The starting design was a 120-residue nanobody, modelled with all three of its binding loops (the CDRs) against a head decoration protein. The structures and binding outcomes described here all came from computation, and none was measured.

Target sequence: MSLKPKKVQFENEQPEFLRDAKNLEWTVGNITLDSSKLTEGQVIKGGTAVFKNTESDLFELVQTSTPESMTAPVLTGHAVKIEDVQVNEQVSALRKASVYEELLTGVTNNFKKATQGRITFDV

Starting nanobody: QLQLQESGPGLVKPSETLSLTCTVSGGSTSDPYYLWGWIRQPPGKGLEWIGHINYRGRTKYNPSLENRVTISVDTSKNQFSLKLSSVTAADTAVYYCARSISPYDLADHRGQGTLVTVSS

Predicted structure:
């Protein structure tokens, strides 16, 4: 009658950038990226530094110009491709983790400071 | 280490086409995370974003220049280029090629820059 519904697989896809799988805190639900700030076809890798624009309530990529005072700095949990810049994409995100910094994307000193120790950046 | 190197003529006559190439090493123009673009700085003025291109060839241009600008990418040579047509003295500037991660923002890496003078 029914094939089983697609379900979240709970055990098999820890992000490779995690050093420690036990002391994680994911955001409540997915975050929403502002796809209009991105380009068609662009891929945002898991482990990418993002922050919340408080005017739009949407997340944007951390850039070299993004100040230390950035709001809600987090790391994306999985890759997402931007197929249509008019359609905002959702992605999982980590608030708290111990991570291998060399496997991350877009991490700046301001991002590290803005997380205030929630994320431990390991070499 | 990522390096961006501009090349092309330093002197262009008015009404002709300014043409520059950026050669990328230590990175890949095929990387879908990044945008490859051009910024310029006229003498004594601030930086002006010209435009960018992604790995699929999708472009965005500064609206003030868009009718005269073409940016292209050749991923097999790991290069991208700028053509600016119908130049005038106002187009005299230091031109930088750049890597960025979003439209309309400053680059996270820039080349050393090359001065292009528009003069008869």
């Amino acid at each position: 009658m029914s094939l089983k519904p697609k379900k979240v697989q709970f055990e098999n896809e820890q992000p490779e950038f995690l050093r420690d799988a036990k002391n994680l805190e994911w955001t409540v639900g997915n975050i929403t990226l502002d796809s209009s700030k991105l380009t068609e076809g662009q891929v945002i890798k898991g482990g990418t530094a993002v922050f919340k624009n408080t005017e739009s309530d949407l997340f944007e990529l951390v850039q070299t110009s993004t100040p230390e005072s950035m709001t809600a700095p987090v790391l994306t949990g999985h890759a997402v491709k931007i197929e249509d810049v008019q359609v905002n994409e959702q992605v999982s995100a980590l608030r708290k983790a111990s991570v291998y910094e060399e496997l991350l994307t877009g991490v700046t000193n301001n991002f590290k400071k803005a997380t205030q120790g929630r994320i431990t950046f390991d070499v | 280490q990522l390096q961006l190197q501009e090349s092309g003529p330093g002197l262009v006559k008015p009404s002709e086409t300014l043409s520059l190439t950026c050669t990328v090493s230590g990175g890949s123009t095929s990387d879908p995370y990044y945008l490859w673009g051009w910024i310029r700085q006229p003498p004594g003025k601030g930086l002006e974003w010209i435009g960018h291109i992604n790995y699929r060839g999708r472009t965005k241009y500064n609206p003030s220049l868009e009718n005269r600008v073409t940016i292209s990418v050749d991923t097999s040579k790991n290069q991208f280029s700028l053509k600016l047509s119908s130049v005038t003295a106002a187009d005299t500037a230091v031109y930088y090629c750049a890597r960025s991660i979003s439209p309309y923002d400053l680059a996270d890496h820039r080349g050393q820059g090359t001065l292009v003078t528009v003069s008869s």

Residues are numbered sequentially along each chain, without an antibody numbering scheme. The nanobody sat across a loop and strand of the target running from Lys37 to Ile44. CDR1 hydrogen-bonded to target Gln42 and Val43, while CDR2 met target Thr39 and Gly41 and brought two arginines to the acidic Glu40 and Glu83. CDR3 stretched from target Lys37 to a neighbouring patch around Leu61 and Gln63.

The first design carried Tyr33Thr in CDR1. The tyrosine had rested against target Ile44, Thr48, Leu61 and Thr105, with its backbone hydrogen-bonded to Gln42. With this mutation, predicted binding came out stronger than at the start. Threonine kept the backbone bond and traded the ring's contacts for one with target Lys45, while binder Pro103 lost touch with target Leu38. A compact side chain may have let the loop settle more comfortably. This became the working design, the base for further mutations.

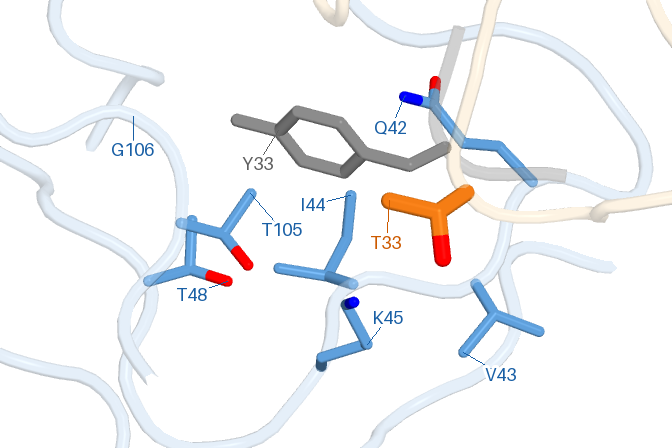
Tyr33Thr, with the old side chain in gray, the new one in orange, and target residues including Gln42, Ile44 and Lys45 in blue. Throughout, dashed lines are the polar contacts of just the one model drawn; the text counts only contacts that most of the models share.

Next came Pro32Val in CDR1 with Arg58Gln in CDR2. The proline had lain against target Val43, their backbones hydrogen-bonded, and the arginine had formed a salt bridge with target Glu40. The prediction flagged this pair as probably binding far more loosely than the working design. No reliable bound arrangement emerged. Losing proline's rigidity or arginine's charge could have been responsible, but the two effects could not be separated.

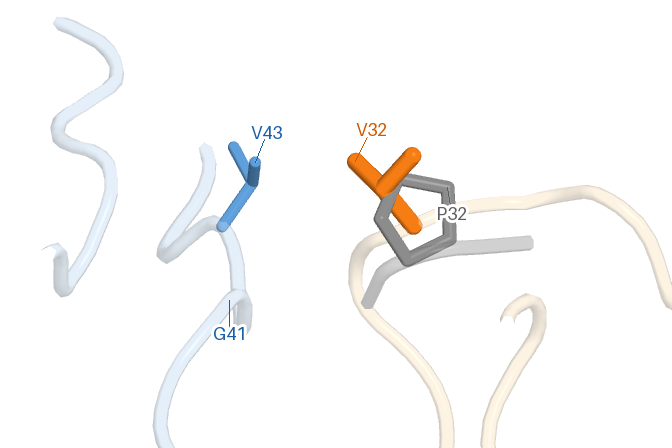
Pro32Val beside target Gly41 and Val43.

In CDR3, Ile101Thr was paired with Asp105Ala. In the working design, the isoleucine touched target Leu61 and Thr105 and made a backbone hydrogen bond to Gln42, while the aspartate leaned on target Gln63 and hydrogen-bonded to Thr64. In this model, the pair appeared to leave the nanobody much worse at binding, with no trustworthy placement. Both a hydrophobic surface and a hydrogen-bonding group had been cut back, and either might have mattered.

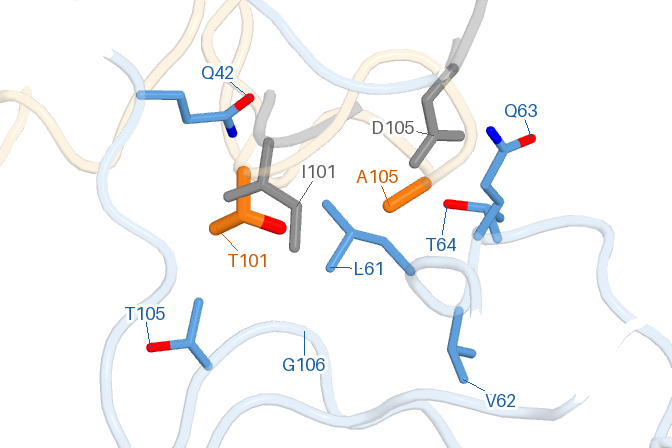
Ile101Thr and Asp105Ala, overlaid on the earlier design's pose near target Gln42, Leu61, Gln63 and Thr64.

Leu106Tyr changed a CDR3 residue that only grazed target Thr64. Given this mutation, the model expected essentially unaltered binding. The tyrosine found no lasting contact with the target, suggesting that this side chain lay too far toward the edge to contribute. The working design kept its leucine.

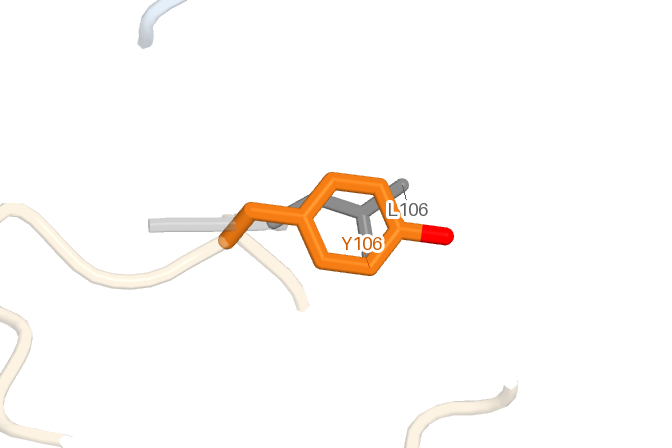
Leu106Tyr, with no target residue close enough to be drawn.

Another design combined Tyr34Lys in CDR1 with Asp105Pro. The tyrosine had only brushed target Lys45, whereas the aspartate engaged target Gln63 and Thr64. These mutations were predicted to compromise affinity severely, and the model could not settle on how the nanobody sat. The new lysine might have repelled target Lys45, or proline might have bent CDR3 while removing a hydrogen bond. Neither was tested alone.

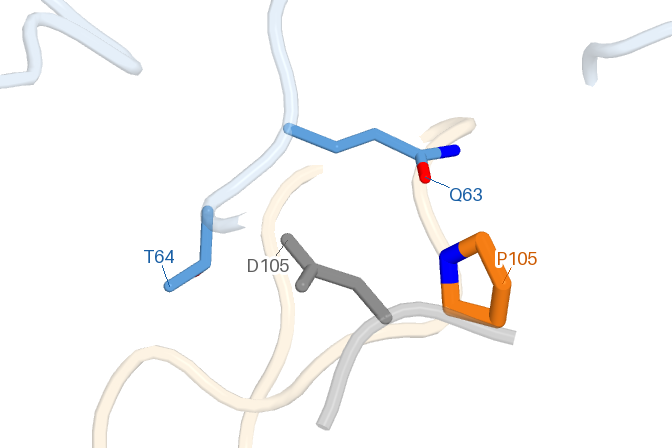
Asp105Pro, overlaid on the earlier design's pose beside target Gln63 and Thr64.

Ser102Trp replaced a small CDR3 residue that rested on target Gln63. According to the prediction, it made the nanobody worse at holding the target. The tryptophan reached target Lys37, Glu60 and Leu61 as well as Gln63, so touching more residues was no guarantee of improvement. Its large ring may have fitted poorly in these mostly polar surroundings, where serine was easily accommodated.

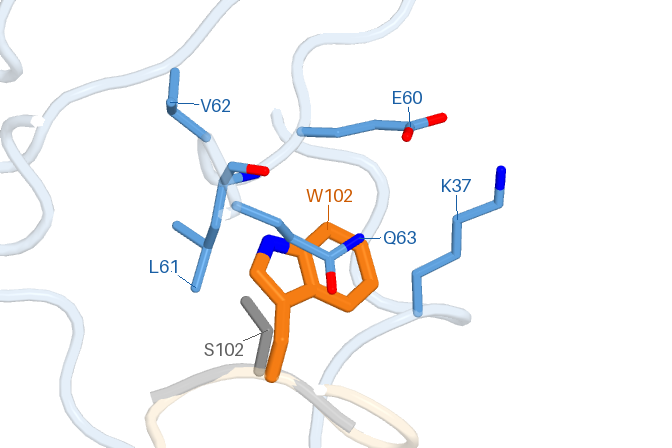
Ser102Trp among target Lys37, Glu60, Leu61 and Gln63.

One position earlier, Ile101Trp replaced the isoleucine lying against target Leu61 and Thr105. With tryptophan here, computed binding came out weaker than for the working design. The residue kept its contacts with target Gln42 and Thr105, reached Gly106 and hydrogen-bonded to the backbone of Val62, but left Leu61. Elsewhere, CDR3 gained contacts with target Lys37, Leu38 and Thr64, while binder Ser102 came off target Gln63. The additions apparently did not make up for isoleucine's fit against target Leu61.

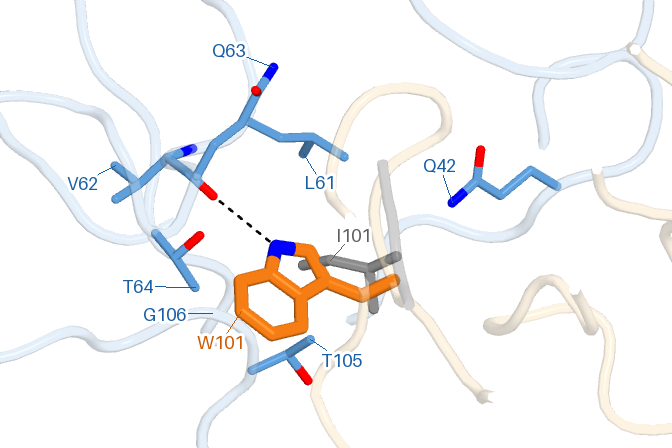
Ile101Trp with target Gln42, Leu61, Val62, Thr105 and Gly106.

In CDR2, Arg56Lys exchanged one positive side chain for another. The arginine had lain over target Gly41 and formed a salt bridge with Glu83, close to the target's positive Lys81. The model flagged the swap as probably giving a much looser complex. Lysine lost both favorable contacts yet stayed near target Lys81, and binder Ser102 slipped off target Gln63. Arginine's longer reach and broad, flat tip were probably what made a positive charge worthwhile here.

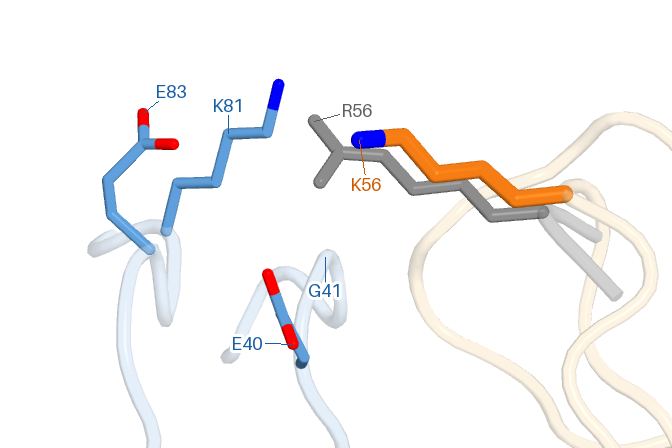
Arg56Lys near target Glu40, Gly41, Lys81 and Glu83.

Ile101Pro returned to the residue whose side chain met target Leu61 and Thr105 and whose backbone bonded to Gln42. In this model, it appeared to leave the nanobody far worse at binding. There was no dependable pose to inspect. Proline lacks a backbone NH and restricts backbone angles, so it may have distorted the loop as well as removing isoleucine's hydrophobic reach.

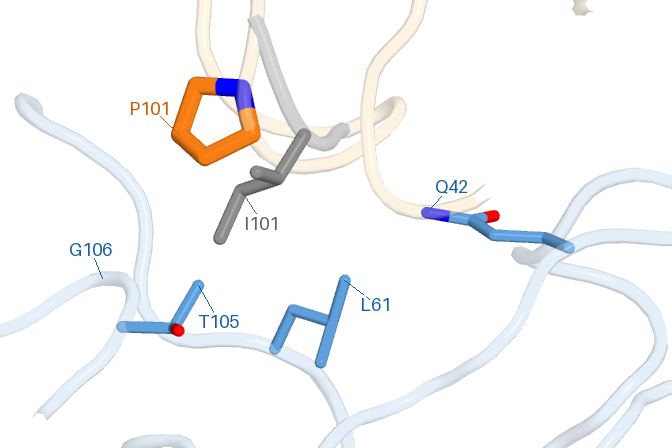
Ile101Pro, overlaid on the earlier design's pose near target Gln42, Leu61 and Thr105.

Pro103Gly altered a CDR3 residue whose backbone hydrogen-bonded to target Gln63 in the working design. Given glycine here, the model expected greatly diminished binding, and it could not place the nanobody with confidence. Glycine could in principle have made the same bond, which suggests that the proline ring mattered for shaping the loop or the surface it presented.

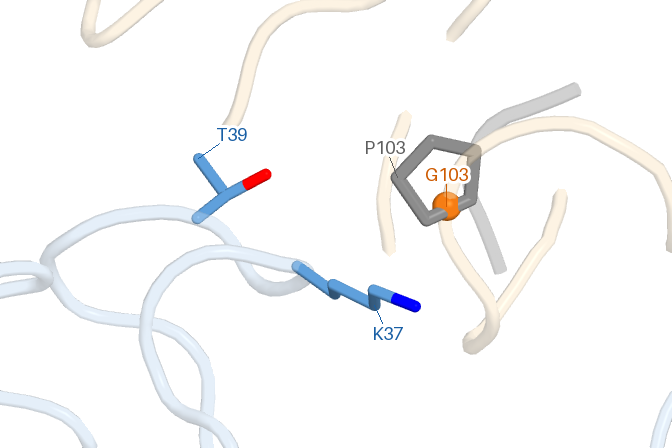
Pro103Gly beside target Lys37 and Thr39.

Next door, Tyr104Gly removed a ring that had no consistent contact with the target. The mutation was predicted to boost affinity. Glycine made no stable contact either, but binder Asp105 now nestled against target Thr64. The benefit was probably indirect, since glycine allows backbone turns that other residues find difficult. It joined Tyr33Thr in the working design.

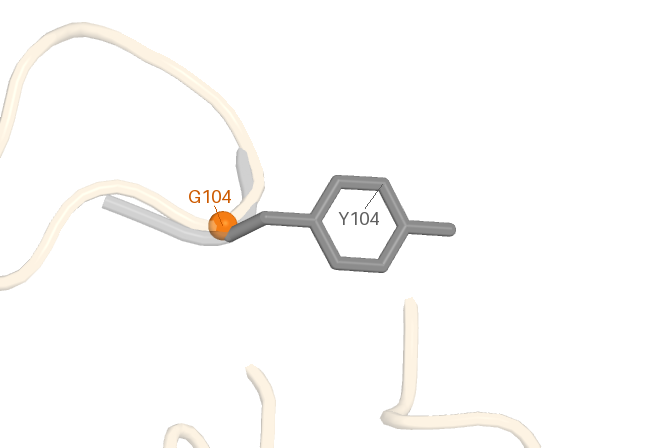
Tyr104Gly, with no target residue near enough to appear.

Back in CDR1, Leu35His changed a side chain that sat against target Thr39. According to the prediction, it made the nanobody much worse at holding the target, leaving its position uncertain. Leucine probably offered the threonine's methyl group a nonpolar partner that the flatter, more polar histidine could not replace.

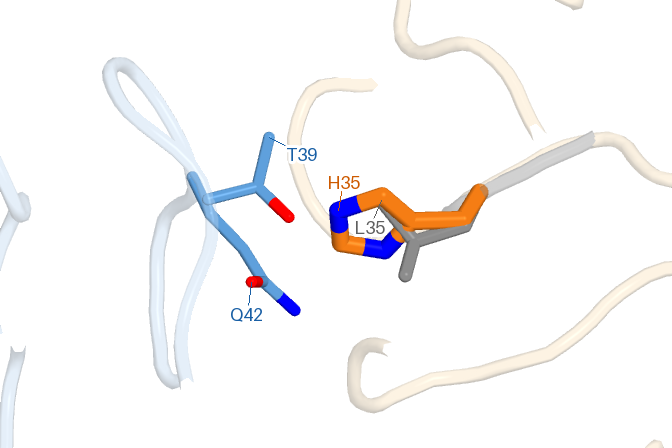
Leu35His, overlaid on the earlier design's pose beside target Thr39 and Gln42.

Ser102Gly took away the small side chain resting on target Gln63. With this mutation, modelled binding came out far weaker than for the working design. Glycine only skimmed target Gln42 and Leu61, and binder Thr33 lost its backbone bond to target Gln42. Binder Leu35 gained a contact with that glutamine, and binder Asp105 added hydrogen bonds to target Thr64 and Ser65. Together with the tryptophan result, this reshuffling suggested that serine was about the right size to keep the loops seated.

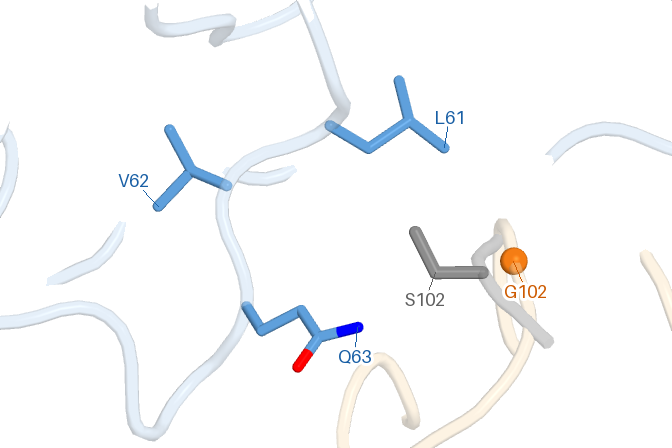
Ser102Gly near target Leu61, Val62 and Gln63.

Thr33Ser and Ile101Met were then made together. The threonine had touched target Lys45, the isoleucine had touched target Leu61 and Thr105, and both backbones bonded to target Gln42. The pair was computed to reduce affinity sharply. Serine stayed against target Lys45 but hydrogen-bonded to the backbone of Val43 in place of Gln42. Methionine kept isoleucine's contacts, while binder Asp105 no longer pressed against target Thr64. Both mutations removed branching next to the backbone, which may have loosened the loops, though neither could be singled out.

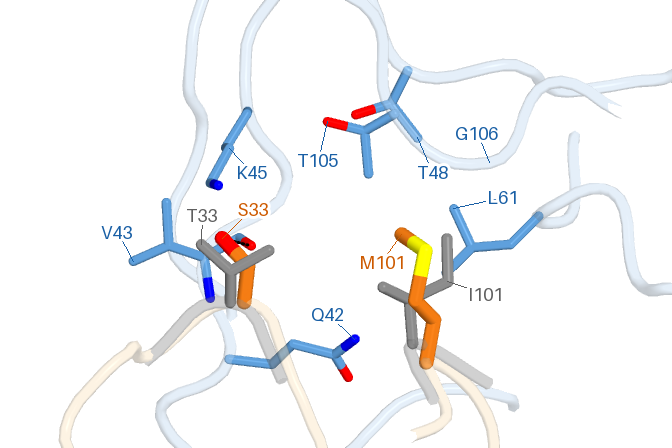
Ile101Met and Thr33Ser with target Gln42, Val43, Lys45, Leu61 and Thr105.

Arg56Tyr was combined with Ala107Leu in CDR3. The arginine had covered target Gly41 and paired with Glu83, while the alanine scarcely reached target Thr64. The prediction marked this design as probably a far looser binder. Tyrosine stayed on target Gly41 and hydrogen-bonded to the backbone of Glu40, and leucine settled against target Thr64. Meanwhile, binder Tyr55 and Asp105 lost their packing against target Gly41 and Thr64, respectively. The missing salt bridge was a plausible cause, as with Arg56Lys, although the leucine may have contributed.

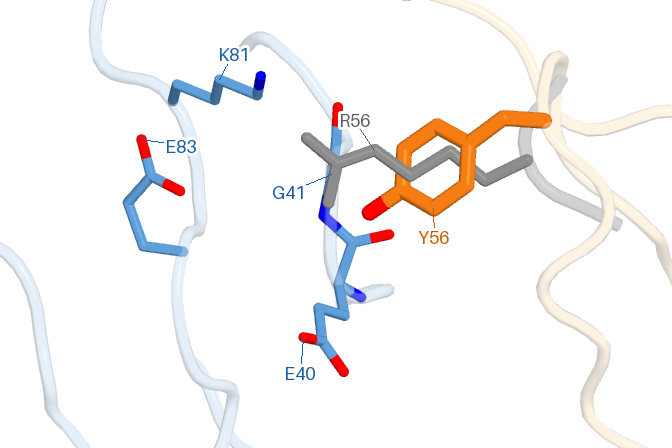
Arg56Tyr near target Glu40, Gly41, Lys81 and Glu83.

Tyr34Trp and Ala107Gly changed two residues that made only glancing contact, with target Lys45 and Thr64 respectively. Given both mutations, the model expected improved binding. Tryptophan lay against target Thr105, and the glycine backbone hydrogen-bonded to target Thr64. Binder Asn54 and Ser102 exchanged packing for hydrogen bonds with target Thr39 and Gln63, respectively. The serine also reached target Leu61, while binder Ile101 gave up target Thr105. The larger ring, the freer backbone or both could have helped, and both were carried into the working design.

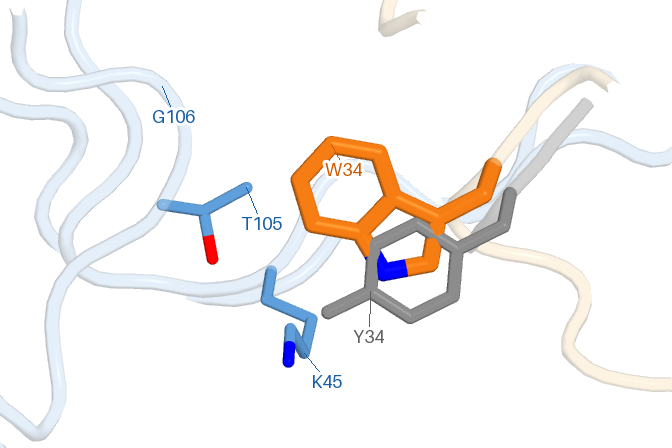
Tyr34Trp beside target Lys45, Thr105 and Gly106.

Gly104Ala added a methyl group to a CDR3 residue that now lightly brushed target Gln63. The mutation was predicted to weaken affinity greatly. Alanine had no persistent target contact, binder Asn54 lost its hydrogen bond to target Thr39, and binder Ser102 left target Leu61. Direct contacts at position 104 did not explain so large an effect. Since glycine had also outperformed tyrosine, the loop probably favored a shape that a side chain here hindered.

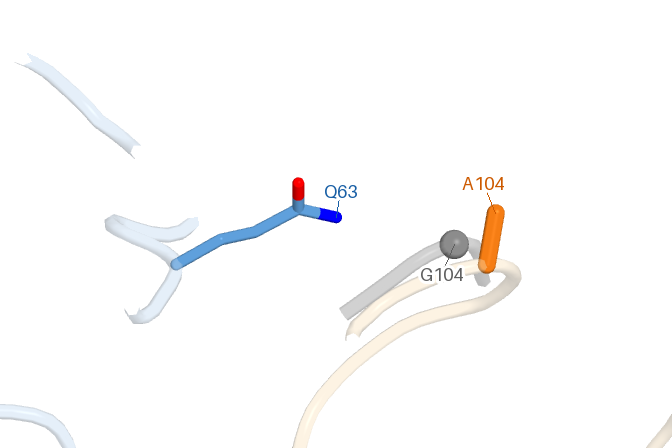
Gly104Ala near target Gln63.

The best design overall therefore carried Tyr33Thr, Tyr34Trp, Tyr104Gly and Ala107Gly. It was predicted to bind far better than the starting nanobody, with a confidently modelled interface.

Final nanobody: QLQLQESGPGLVKPSETLSLTCTVSGGSTSDPTWLWGWIRQPPGKGLEWIGHINYRGRTKYNPSLENRVTISVDTSKNQFSLKLSSVTAADTAVYYCARSISPGDLGDHRGQGTLVTVSS

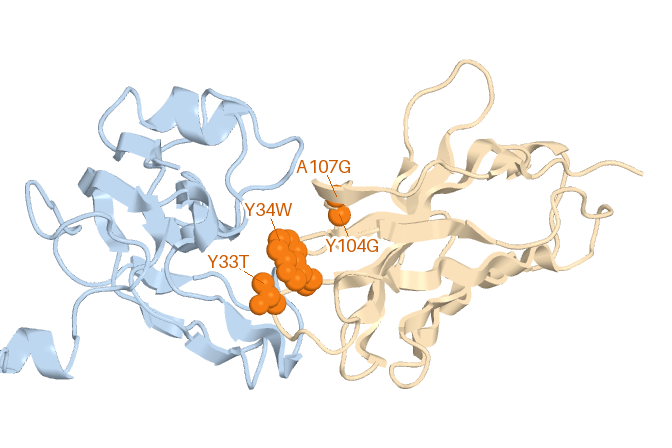
The whole final complex, with the target in pale blue, the binder in pale orange and the side chains that differ from the start as orange spheres.

Against this target, the predictions favored a binder that held the stretch from Thr39 to Val43 through hydrogen bonds and close packing. On the nanobody, that meant Pro32, a compact threonine at 33, a nonpolar leucine at 35, and Asn54 and Tyr55 as hydrogen-bonding partners. Arginines at 56 and 58 met the target's acidic Glu40 and Glu83, and at 56 even lysine was a poor substitute. Around target Leu61, Gln63 and Thr64, the preferred CDR3 had a branched, hydrophobic Ile101, a small polar Ser102, a rigid Pro103 and a glycine at 104. Tryptophan at 34 and glycine at 107 were favored as a pair, and the case for keeping binder Pro32, Arg58 and Asp105 also rested on paired mutations.

The predictions argued against tryptophan at binder positions 101 and 102, proline at 101, histidine at 35, and glycine at 102 or 103. They rewarded flexibility only at particular places in CDR3, and gave no consistent advantage to side chains that simply touched more of the target.